# Fitting a nanobody to a Bifidobacterium DNA-binding protein

A glutamate ends the target's chain, placing a negative charge just past a helix rich in leucine and isoleucine. The target is a DNA-binding protein from Bifidobacterium adolescentis, possibly just one domain of it, and the binder is a nanobody. Nothing here comes from the bench: every structure and every change in binding is a model's prediction.

Target sequence: MNLKARLRTAIAKRNALTVDQMAQLLSCPKQVVLNLVELGRLTPLSTNPLVFSQEEAQRGKKEYDRRQEALTEIIRLGEGLE

Starting nanobody: QVQLQESGGGLVQPGGSLRLSCAASGSDFRIGISGWYRQDPGKGRELVALITKGGRTKYAGSVKGRFTISRDNAKNTVYLEMSSLKPEDTAVYYCNAVVSIRGLGLGLFWGQGTQVTVSS

Structure prediction before any mutation:
């Protein structure tokens, strides 16, 4: 790996989110972030360390929030039947 | 990780019957509220039938009296019995479930869909 590639990697990682920062962004436990990676719903920039680009973090948050809203609505429908 | 898989779709004549299955697989999970939805191309998914953990059900008006949702908790499977099928019932059918995963909490999962075509 040449010096230019190492500098680009360092710059990208400086702007990237850690698992903790991603969990804070989603307002969820860290384990949920790890599960989203396993499910293919979040795509990390690298895996050692596990980090996410700013672009992927925002895309993932938008999708996660949509899924959480749908979950809440379905639960409310079920509670209305009980 | 939990996965839902629909099966039982196909081509059937008007007035015919089909049974759709939605099997959940994975480890250390329990299925809560679950439902069947259907979607025409270019449209949103509409609720067809819903079943709670306790077995209470809700149906769309267009299918009431013709479709029956049920669940078999031992097999982690939810069913949709469809009878008196009409061409209007043609759609891709999706199941979903709110799933409790030990140590992780609640999540919403969807299957990939199964095509139902009602045509002579």
């Amino acid at each position: 790996m040449n010096l230019k590639a190492r500098l680009r990697t360092a710059i990208a990682k400086r702007n990237a989110l850690t698992v903790d920062q991603m969990a804070q962004l989603l307002s969820c436990p860290k384990q949920v972030v790890l599960n989203l990676v396993e499910l293919g719903r979040l795509t990390p920039l690298s895996t050692n360390p596990l980090v996410f680009s700013q672009e992927e973090a925002q895309r993932g948050k938008k999708e996660y929030d949509r899924r959480q809203e749908a979950l809440t609505e379905i639960i409310r429908l079920g509670e209305g039947l009980e | 990780q939990v996965q839902l898989q629909e099966s039982g779709g196909g081509l059937v004549q008007p007035g015919g019957s089909l049974r759709l299955s939605c099997a959940a697989s994975g480890s250390d999970f329990r299925i809560g509220i679950s439902g069947w939805y259907r979607q025409d191309p270019g449209k949103g998914r509409e609720l067809v039938a819903l079943i709670t953990k306790g077995g209470r059900t809700k149906y769309a008006g267009s299918v009431k009296g013709r479709f029956t949702i049920s669940r078999d908790n031992a097999k982690n499977t939810v069913y949709l019995e469809m009878s008196s099928l009409k061409p209007e019932d043609t759609a891709v059918y999706y199941c979903n479930a709110v799933v409790s995963i030990r140590g992780l909490g609640l999540g919403l999962f969807w299957g990939q869909g199964t095509q139902v075509t009602v045509s002579s």

Numbering runs sequentially along each chain, with no antibody scheme. At the start, the binder's CDR2 loop meets that glutamate, E82, and the neighbouring L81. Its CDR3 loop covers the target's A70, L71, I74 and I75 and extends to Q31, N35 and L39. Each variant is compared with the template, meaning the best design so far.

## G107Q

The binder's G107, in CDR3, only grazes the target's L71. Does G107Q sacrifice binding strength?

No, predicted strength improves, and this variant becomes the template. Q107 hydrogen-bonds to the target's R41, and the backbone of the binder's L108 gains a hydrogen bond to the target's R67, although the binder's T52 and V98 each give up some packing. Glutamine's amide suits an arginine partner and may help settle the loop.

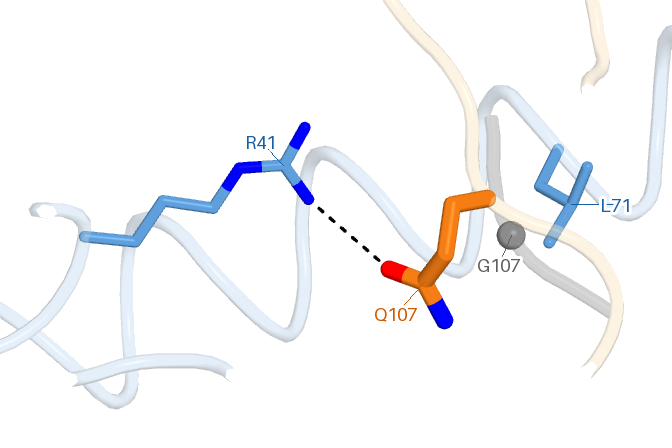
G107Q near the target's R41 and L71, with the old side chain gray, the new one orange and target residues blue. Throughout, dashed lines are the polar contacts of just the one model drawn; the text follows the consensus of the predictions, so the two can differ.

## R56G/F109Y

The binder's R56, in CDR2, lies against the target's L81 and hydrogen-bonds to its backbone, while F109, in CDR3, rests on the target's L39. True or false: R56G/F109Y would cost the binder some of its binding?

False; predicted binding is retained, and the template stands. G56 merely skims L81, and Y109 brushes the target's R41. The binder's L108 loses its backbone hydrogen bond to R41, while its G54 gains one to the target's E82. These changes may offset each other.

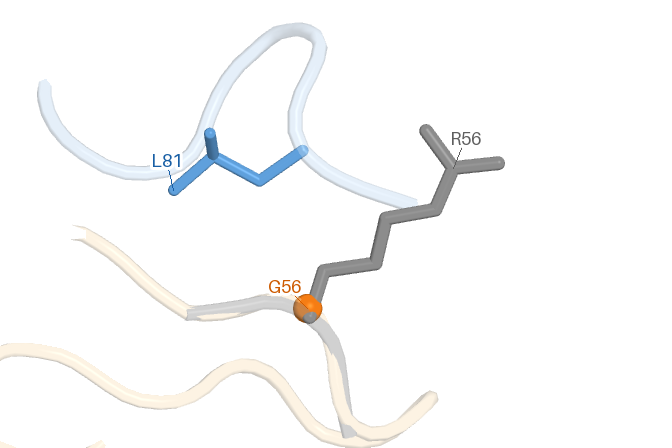
R56G beside the target's L81, with the old binder laid onto the new pose.

## R56K

The template still has R56, with its packing and hydrogen bond at the target's L81. In which direction, if any, does R56K move binding?

The model shows no real movement, so the template stays. K56 keeps the positive charge but makes only glancing contact with the target's L81 and E82. The arginine's hydrogen bond therefore seems dispensable.

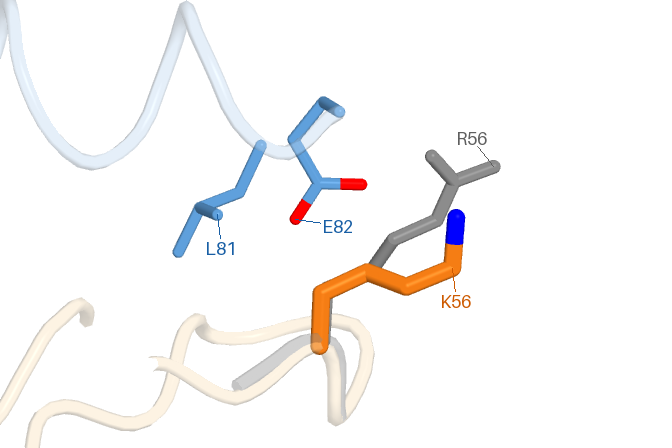
R56K beside the target's L81 and E82.

## F109T

The binder's F109 sets its ring against the target's L39. Is F109T a help, a hindrance or neither?

Neither, really, by prediction, and it is not adopted. T109 has no lasting contact with the target, and the binder's Q107 and L108 lose their hydrogen bonds to the target's arginines, while its L104 gains contact with the target's Q31. The contacts do not explain why so much is lost so cheaply, and they caution against crediting G107Q's gain to hydrogen bonds alone.

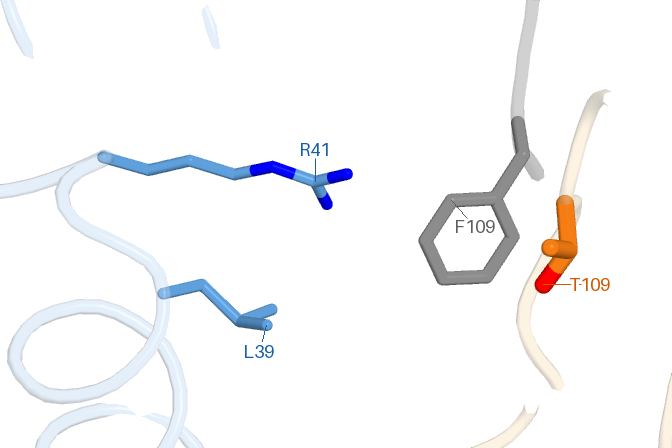
F109T near the target's L39 and R41.

## L108R

The binder's L108, in CDR3, nestles among the target's A70, L71 and I74, and its backbone hydrogen-bonds to R41 and R67. With L108R, does the binder become less sticky?

Yes, far less sticky in the prediction, and the swap is discarded. The model cannot place the binder reliably, so there are no new contacts to read. Arginine probably fits this nonpolar patch poorly, and it brings a positive charge close to the target's own arginines.

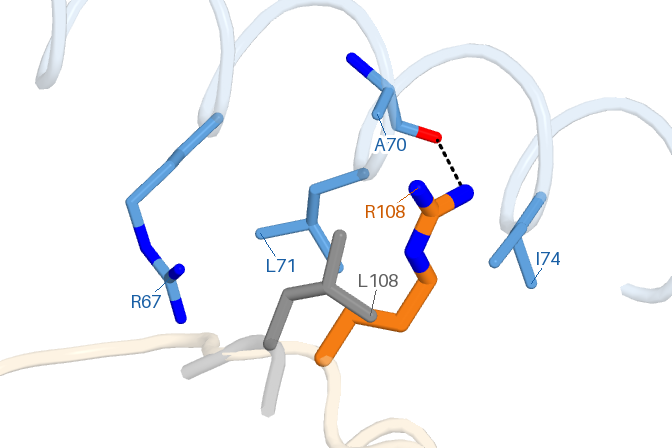
L108R with the target's R67, A70, L71 and I74.

## L50K/T57S

In CDR2, the binder's L50 leans on the target's L77, and T57 lightly touches L81. Does L50K/T57S sacrifice binding strength?

Yes, a great deal of predicted strength is lost, and the template is kept. No dependable binding position emerges. A charged lysine is a plausible mismatch for the greasy L77, but this pair cannot separate the two swaps.

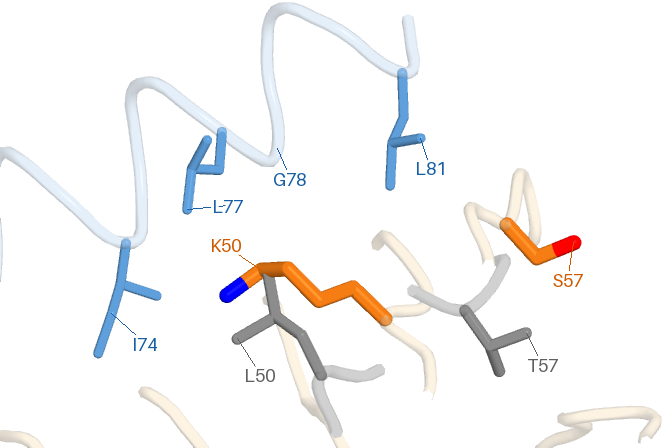
L50K/T57S with the target's I74, L77, G78 and L81.

## L50Y/T57S

Again the binder's L50 starts against the target's L77, with T57 at the fringe of L81. True or false: L50Y/T57S would cost the binder some of its binding?

True, predicted binding falls sharply, and the pair is dropped. The docking is once more uncertain. Tyrosine is uncharged but may be too bulky for leucine's space, though T57S, common to both pairs, could also be responsible.

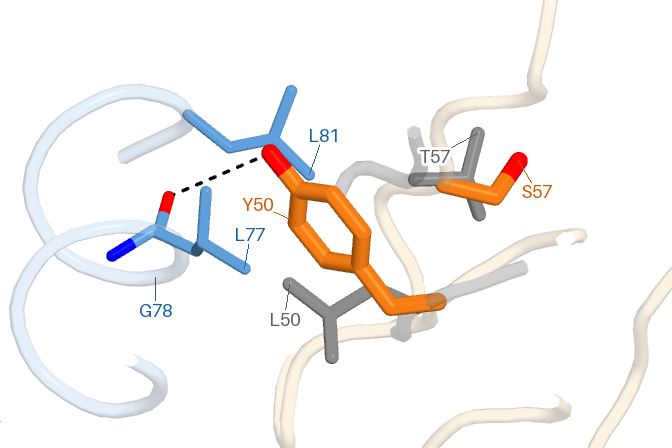
L50Y/T57S with the target's L77, G78 and L81.

## L50E

This variant changes only the binder's L50, the partner of the target's L77. Which way, if at all, does L50E move binding?

Steeply downward, the model predicts, so L50 stays. The binder again finds no convincing placement, showing that a swap here can do the damage unaided. Taken together, the variants suggest that the spot beside L77 wants a nonpolar side chain of about leucine's size.

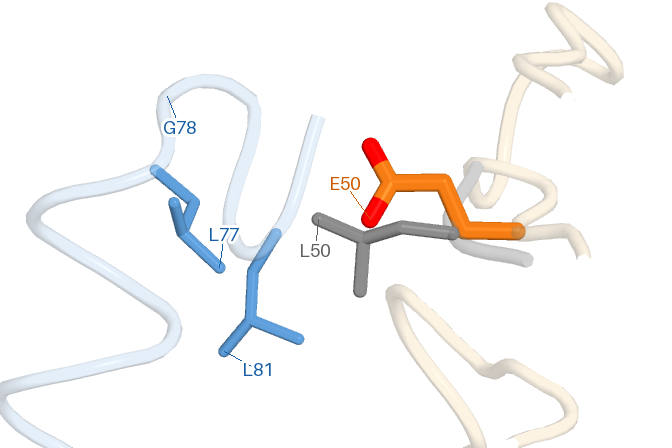
L50E with the target's L77, G78 and L81.

## K58S

The binder's K58, in CDR2, lies along the target's L81. What is the verdict on K58S: help, hindrance or neither?

Neither, as modelled, and the template is unchanged. S58 still meets L81, and the binder's L50 and V98 both gain contact with the target's I74. Lysine's length and charge appear unnecessary here.

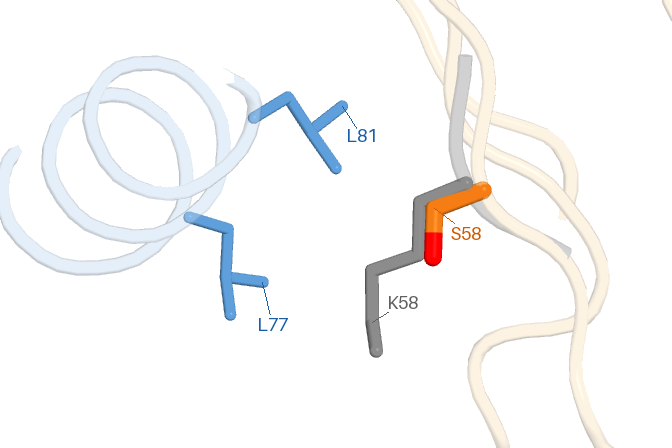
K58S near the target's L77 and L81.

## R56H

The binder's R56 touches both the side chain and the backbone of the target's L81. Does R56H make the binder less sticky?

No, it is predicted to be about equally sticky, and R56 remains. H56 rests on L81 and hydrogen-bonds to the target's E82, against which the binder's T52 also packs again. Trading one hydrogen bond for another at the edge of the site probably changes little.

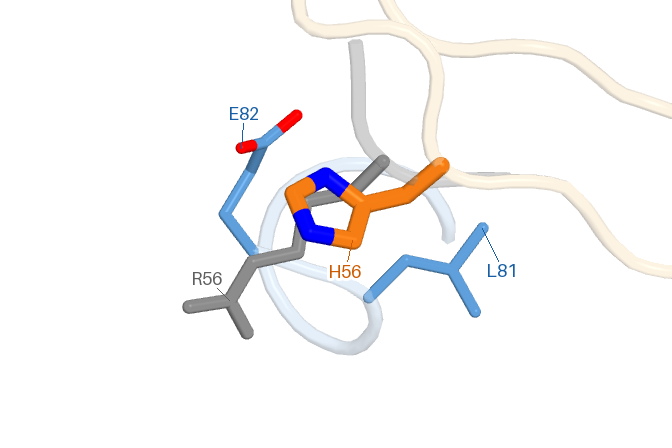
R56H beside the target's L81 and E82.

## T57V

The binder's T57 has only a faint contact with the target's L81. Does T57V sacrifice binding strength?

No, computed strength is preserved, with no gain to carry forward. V57 is just as marginal, though the binder's L104 picks up the target's L39. Valine resembles threonine in shape, so the missing hydroxyl seems unimportant.

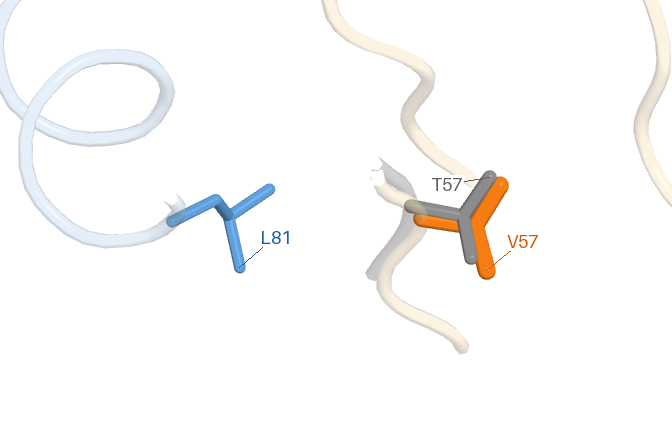
T57V near the target's L81.

## R56K/L104F

The binder's R56 is hydrogen-bonded to the backbone of the target's L81, and L104, in CDR3, sits against the target's V32 and N35. True or false: R56K/L104F would cost the binder some of its binding?

False; it gains a great deal of predicted binding, and both swaps enter the template. K56 rests on L81, while F104 spreads over the target's N35, E38 and L39. The binder's Q107 also reaches L39, and its T52 packs against the target's E82. Since R56K alone made no clear difference, the likelier source is phenylalanine's wider reach along this helix.

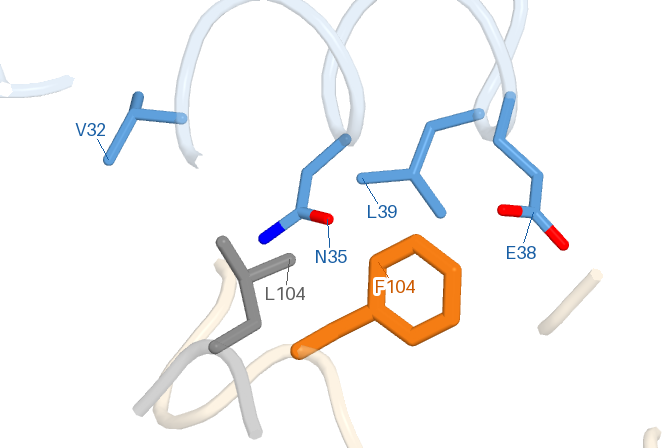
L104F with the target's V32, N35, E38 and L39.

## T52R

The binder's T52, in CDR2, fits against the target's G78, L81 and E82 and hydrogen-bonds to E82. What direction, if any, does binding take with T52R?

Downward: predicted binding deteriorates, and T52 is kept. R52 touches only L81, and the salt bridge one might expect with E82 does not form. Glycine lets a partner come close to the helix, which probably favors a short side chain.

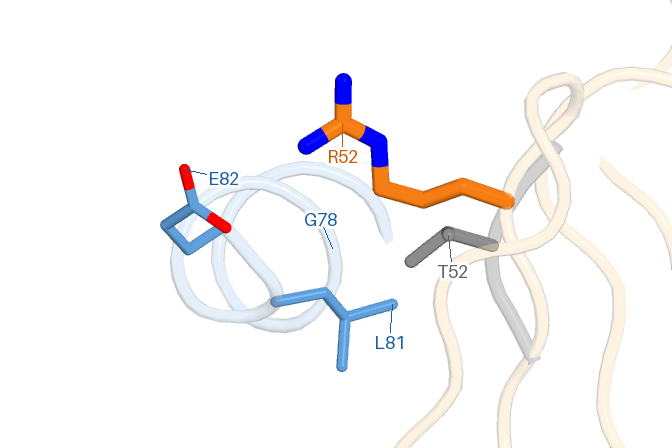
T52R with the target's G78, L81 and E82.

## L108F

The binder's L108 now contacts the target's R67, A70, L71 and I74, with a backbone hydrogen bond to R41. Is L108F a help, a hindrance or neither?

A large hindrance in the prediction, so it is set aside. F108 still meets A70, L71 and I74, and its backbone bonds to both R41 and R67. These contacts do not explain the drop; perhaps a flat ring fits the patch less snugly than branched leucine.

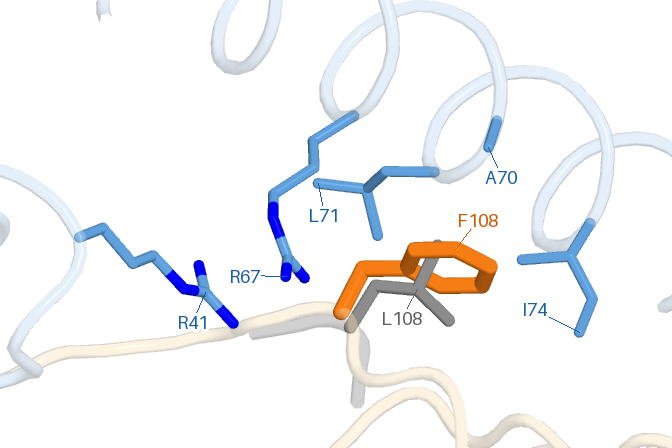
L108F with the target's R41, R67, A70, L71 and I74.

## N96V/L108V

In CDR3, the binder's N96 just grazes the target's I74, while L108 covers the patch from R67 to I74. With N96V/L108V, does the binder become less sticky?

Yes, it is predicted to be much less sticky, and neither swap is kept. V96 now presses on I74, but V108 no longer reaches it. The binder's T52 also leaves the target's G78, while its K58 gains the target's L77. Valine may be too short at position 108, although neither swap is tested alone.

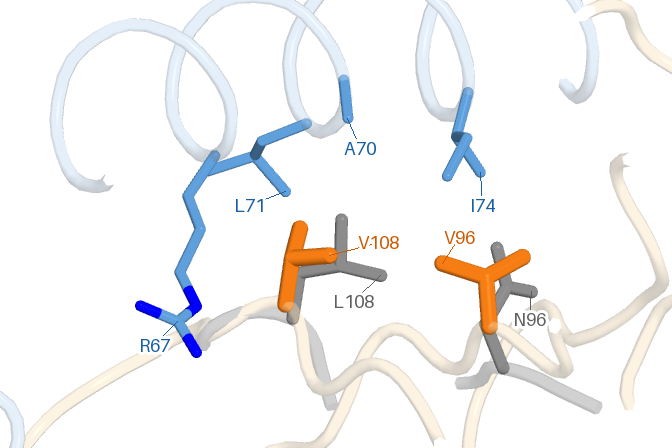
N96V/L108V with the target's R67, A70, L71 and I74.

## K56R

The binder's K56 rests on the target's L81. Does restoring arginine with K56R sacrifice binding strength?

No, modelled strength is preserved, and K56 stays. R56 also lies on L81, while the binder's T52 loses touch with the target's G78. With F104 present, either residue serves, which supports crediting the earlier large gain to L104F.

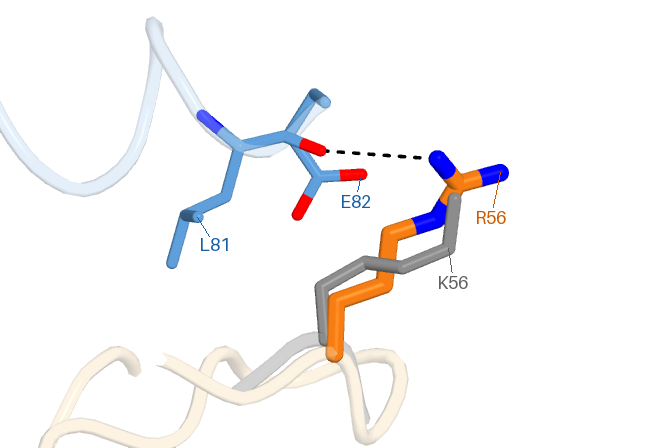
K56R beside the target's L81 and E82.

## F104K

The binder's F104 lies across the target's N35, E38 and L39. True or false: F104K would cost the binder some of its binding?

False; it gains predicted binding and becomes the template. K104 keeps those contacts and adds a salt bridge to E38. Lysine's hydrocarbon stem can apparently do the ring's packing while its charged tip pairs with the glutamate.

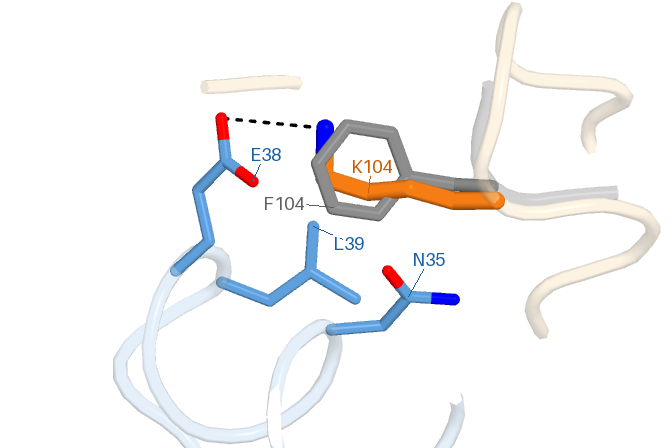
F104K with the target's N35, E38 and L39.

## K56R

In the new template, the binder's K56 still leans on the target's L81. Which way, if at all, does K56R move binding here?

Neither way to any clear degree, by prediction, so lysine remains. R56 makes the same contact with L81, again suggesting a tolerant position.

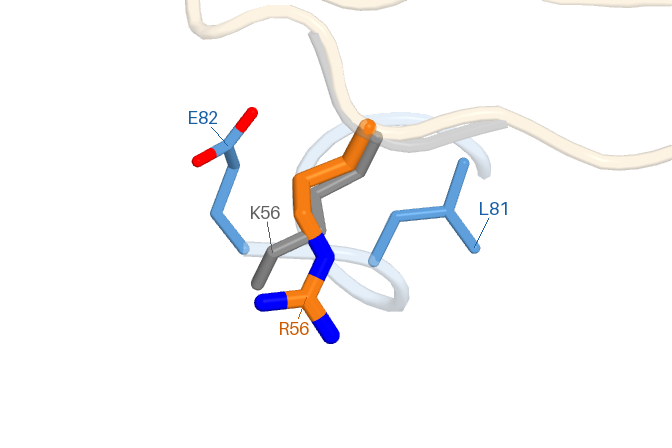
K56R near the target's L81 and E82.

## T52S/L108Y

The binder's T52 touches the target's G78 and L81 and hydrogen-bonds to E82, while L108 sits on R67, A70, L71 and I74, its backbone bonded to R41. Is T52S/L108Y a help, a hindrance or neither?

A severe hindrance, the model predicts, and the template is retained. No trustworthy arrangement of the complex appears. Tyrosine is suspect because phenylalanine also fares badly there, but losing threonine's methyl group may contribute.

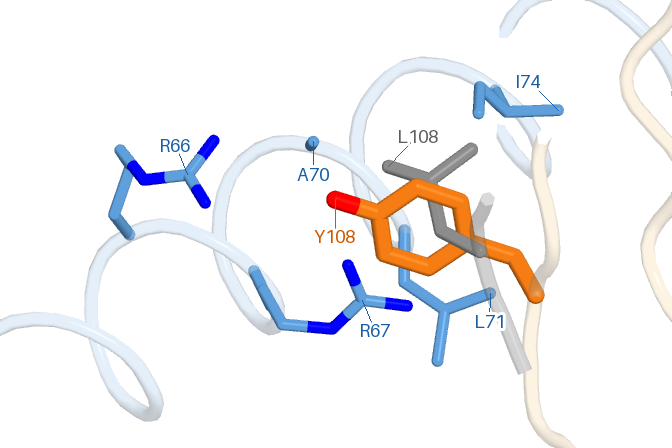
L108Y with the target's R66, R67, A70, L71 and I74.

## What this target wants from a binder

The best design carries R56K, L104K and G107Q. It is predicted to bind far better than the start, with a confidently modelled interface.

Final nanobody: QVQLQESGGGLVQPGGSLRLSCAASGSDFRIGISGWYRQDPGKGRELVALITKGGKTKYAGSVKGRFTISRDNAKNTVYLEMSSLKPEDTAVYYCNAVVSIRGKGLQLFWGQGTQVTVSS

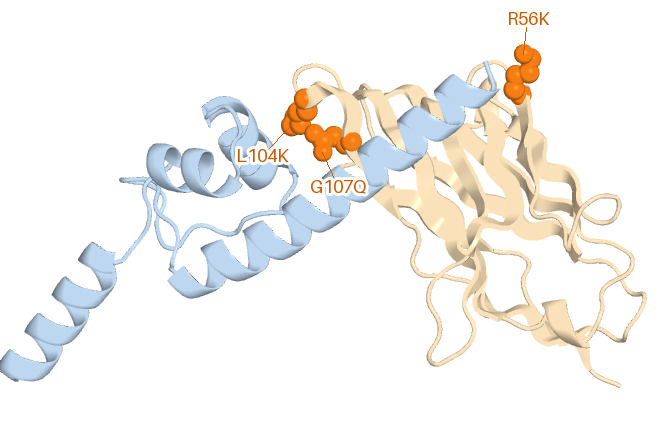
The whole final complex, with the target pale blue, the binder pale orange and side chains that differ from the start as orange spheres.

The predictions favor leucines against the target's last helix: the binder's L108 on A70, L71 and I74, and its L50 on L77. The binder's I33 and V98 add nonpolar contact nearby, though neither is varied. Beside the target's G78 and E82, the model prefers the short, hydrogen-bonding T52 to arginine.

The predicted gains come from CDR3. Position 104 favors a side chain that reaches across the target's N35, E38 and L39, with lysine the best tried, probably because it pairs with E38. Position 107 favors glutamine over glycine, next to the target's R41.

The binder's positions 56, 58 and 109 tolerate the swaps tried, and 57 accepts valine. The predictions argue against charge at 50 or 108 and against a ring at 108. Tyrosine at 50 and valine at 108 also look risky, though each appears only alongside another swap.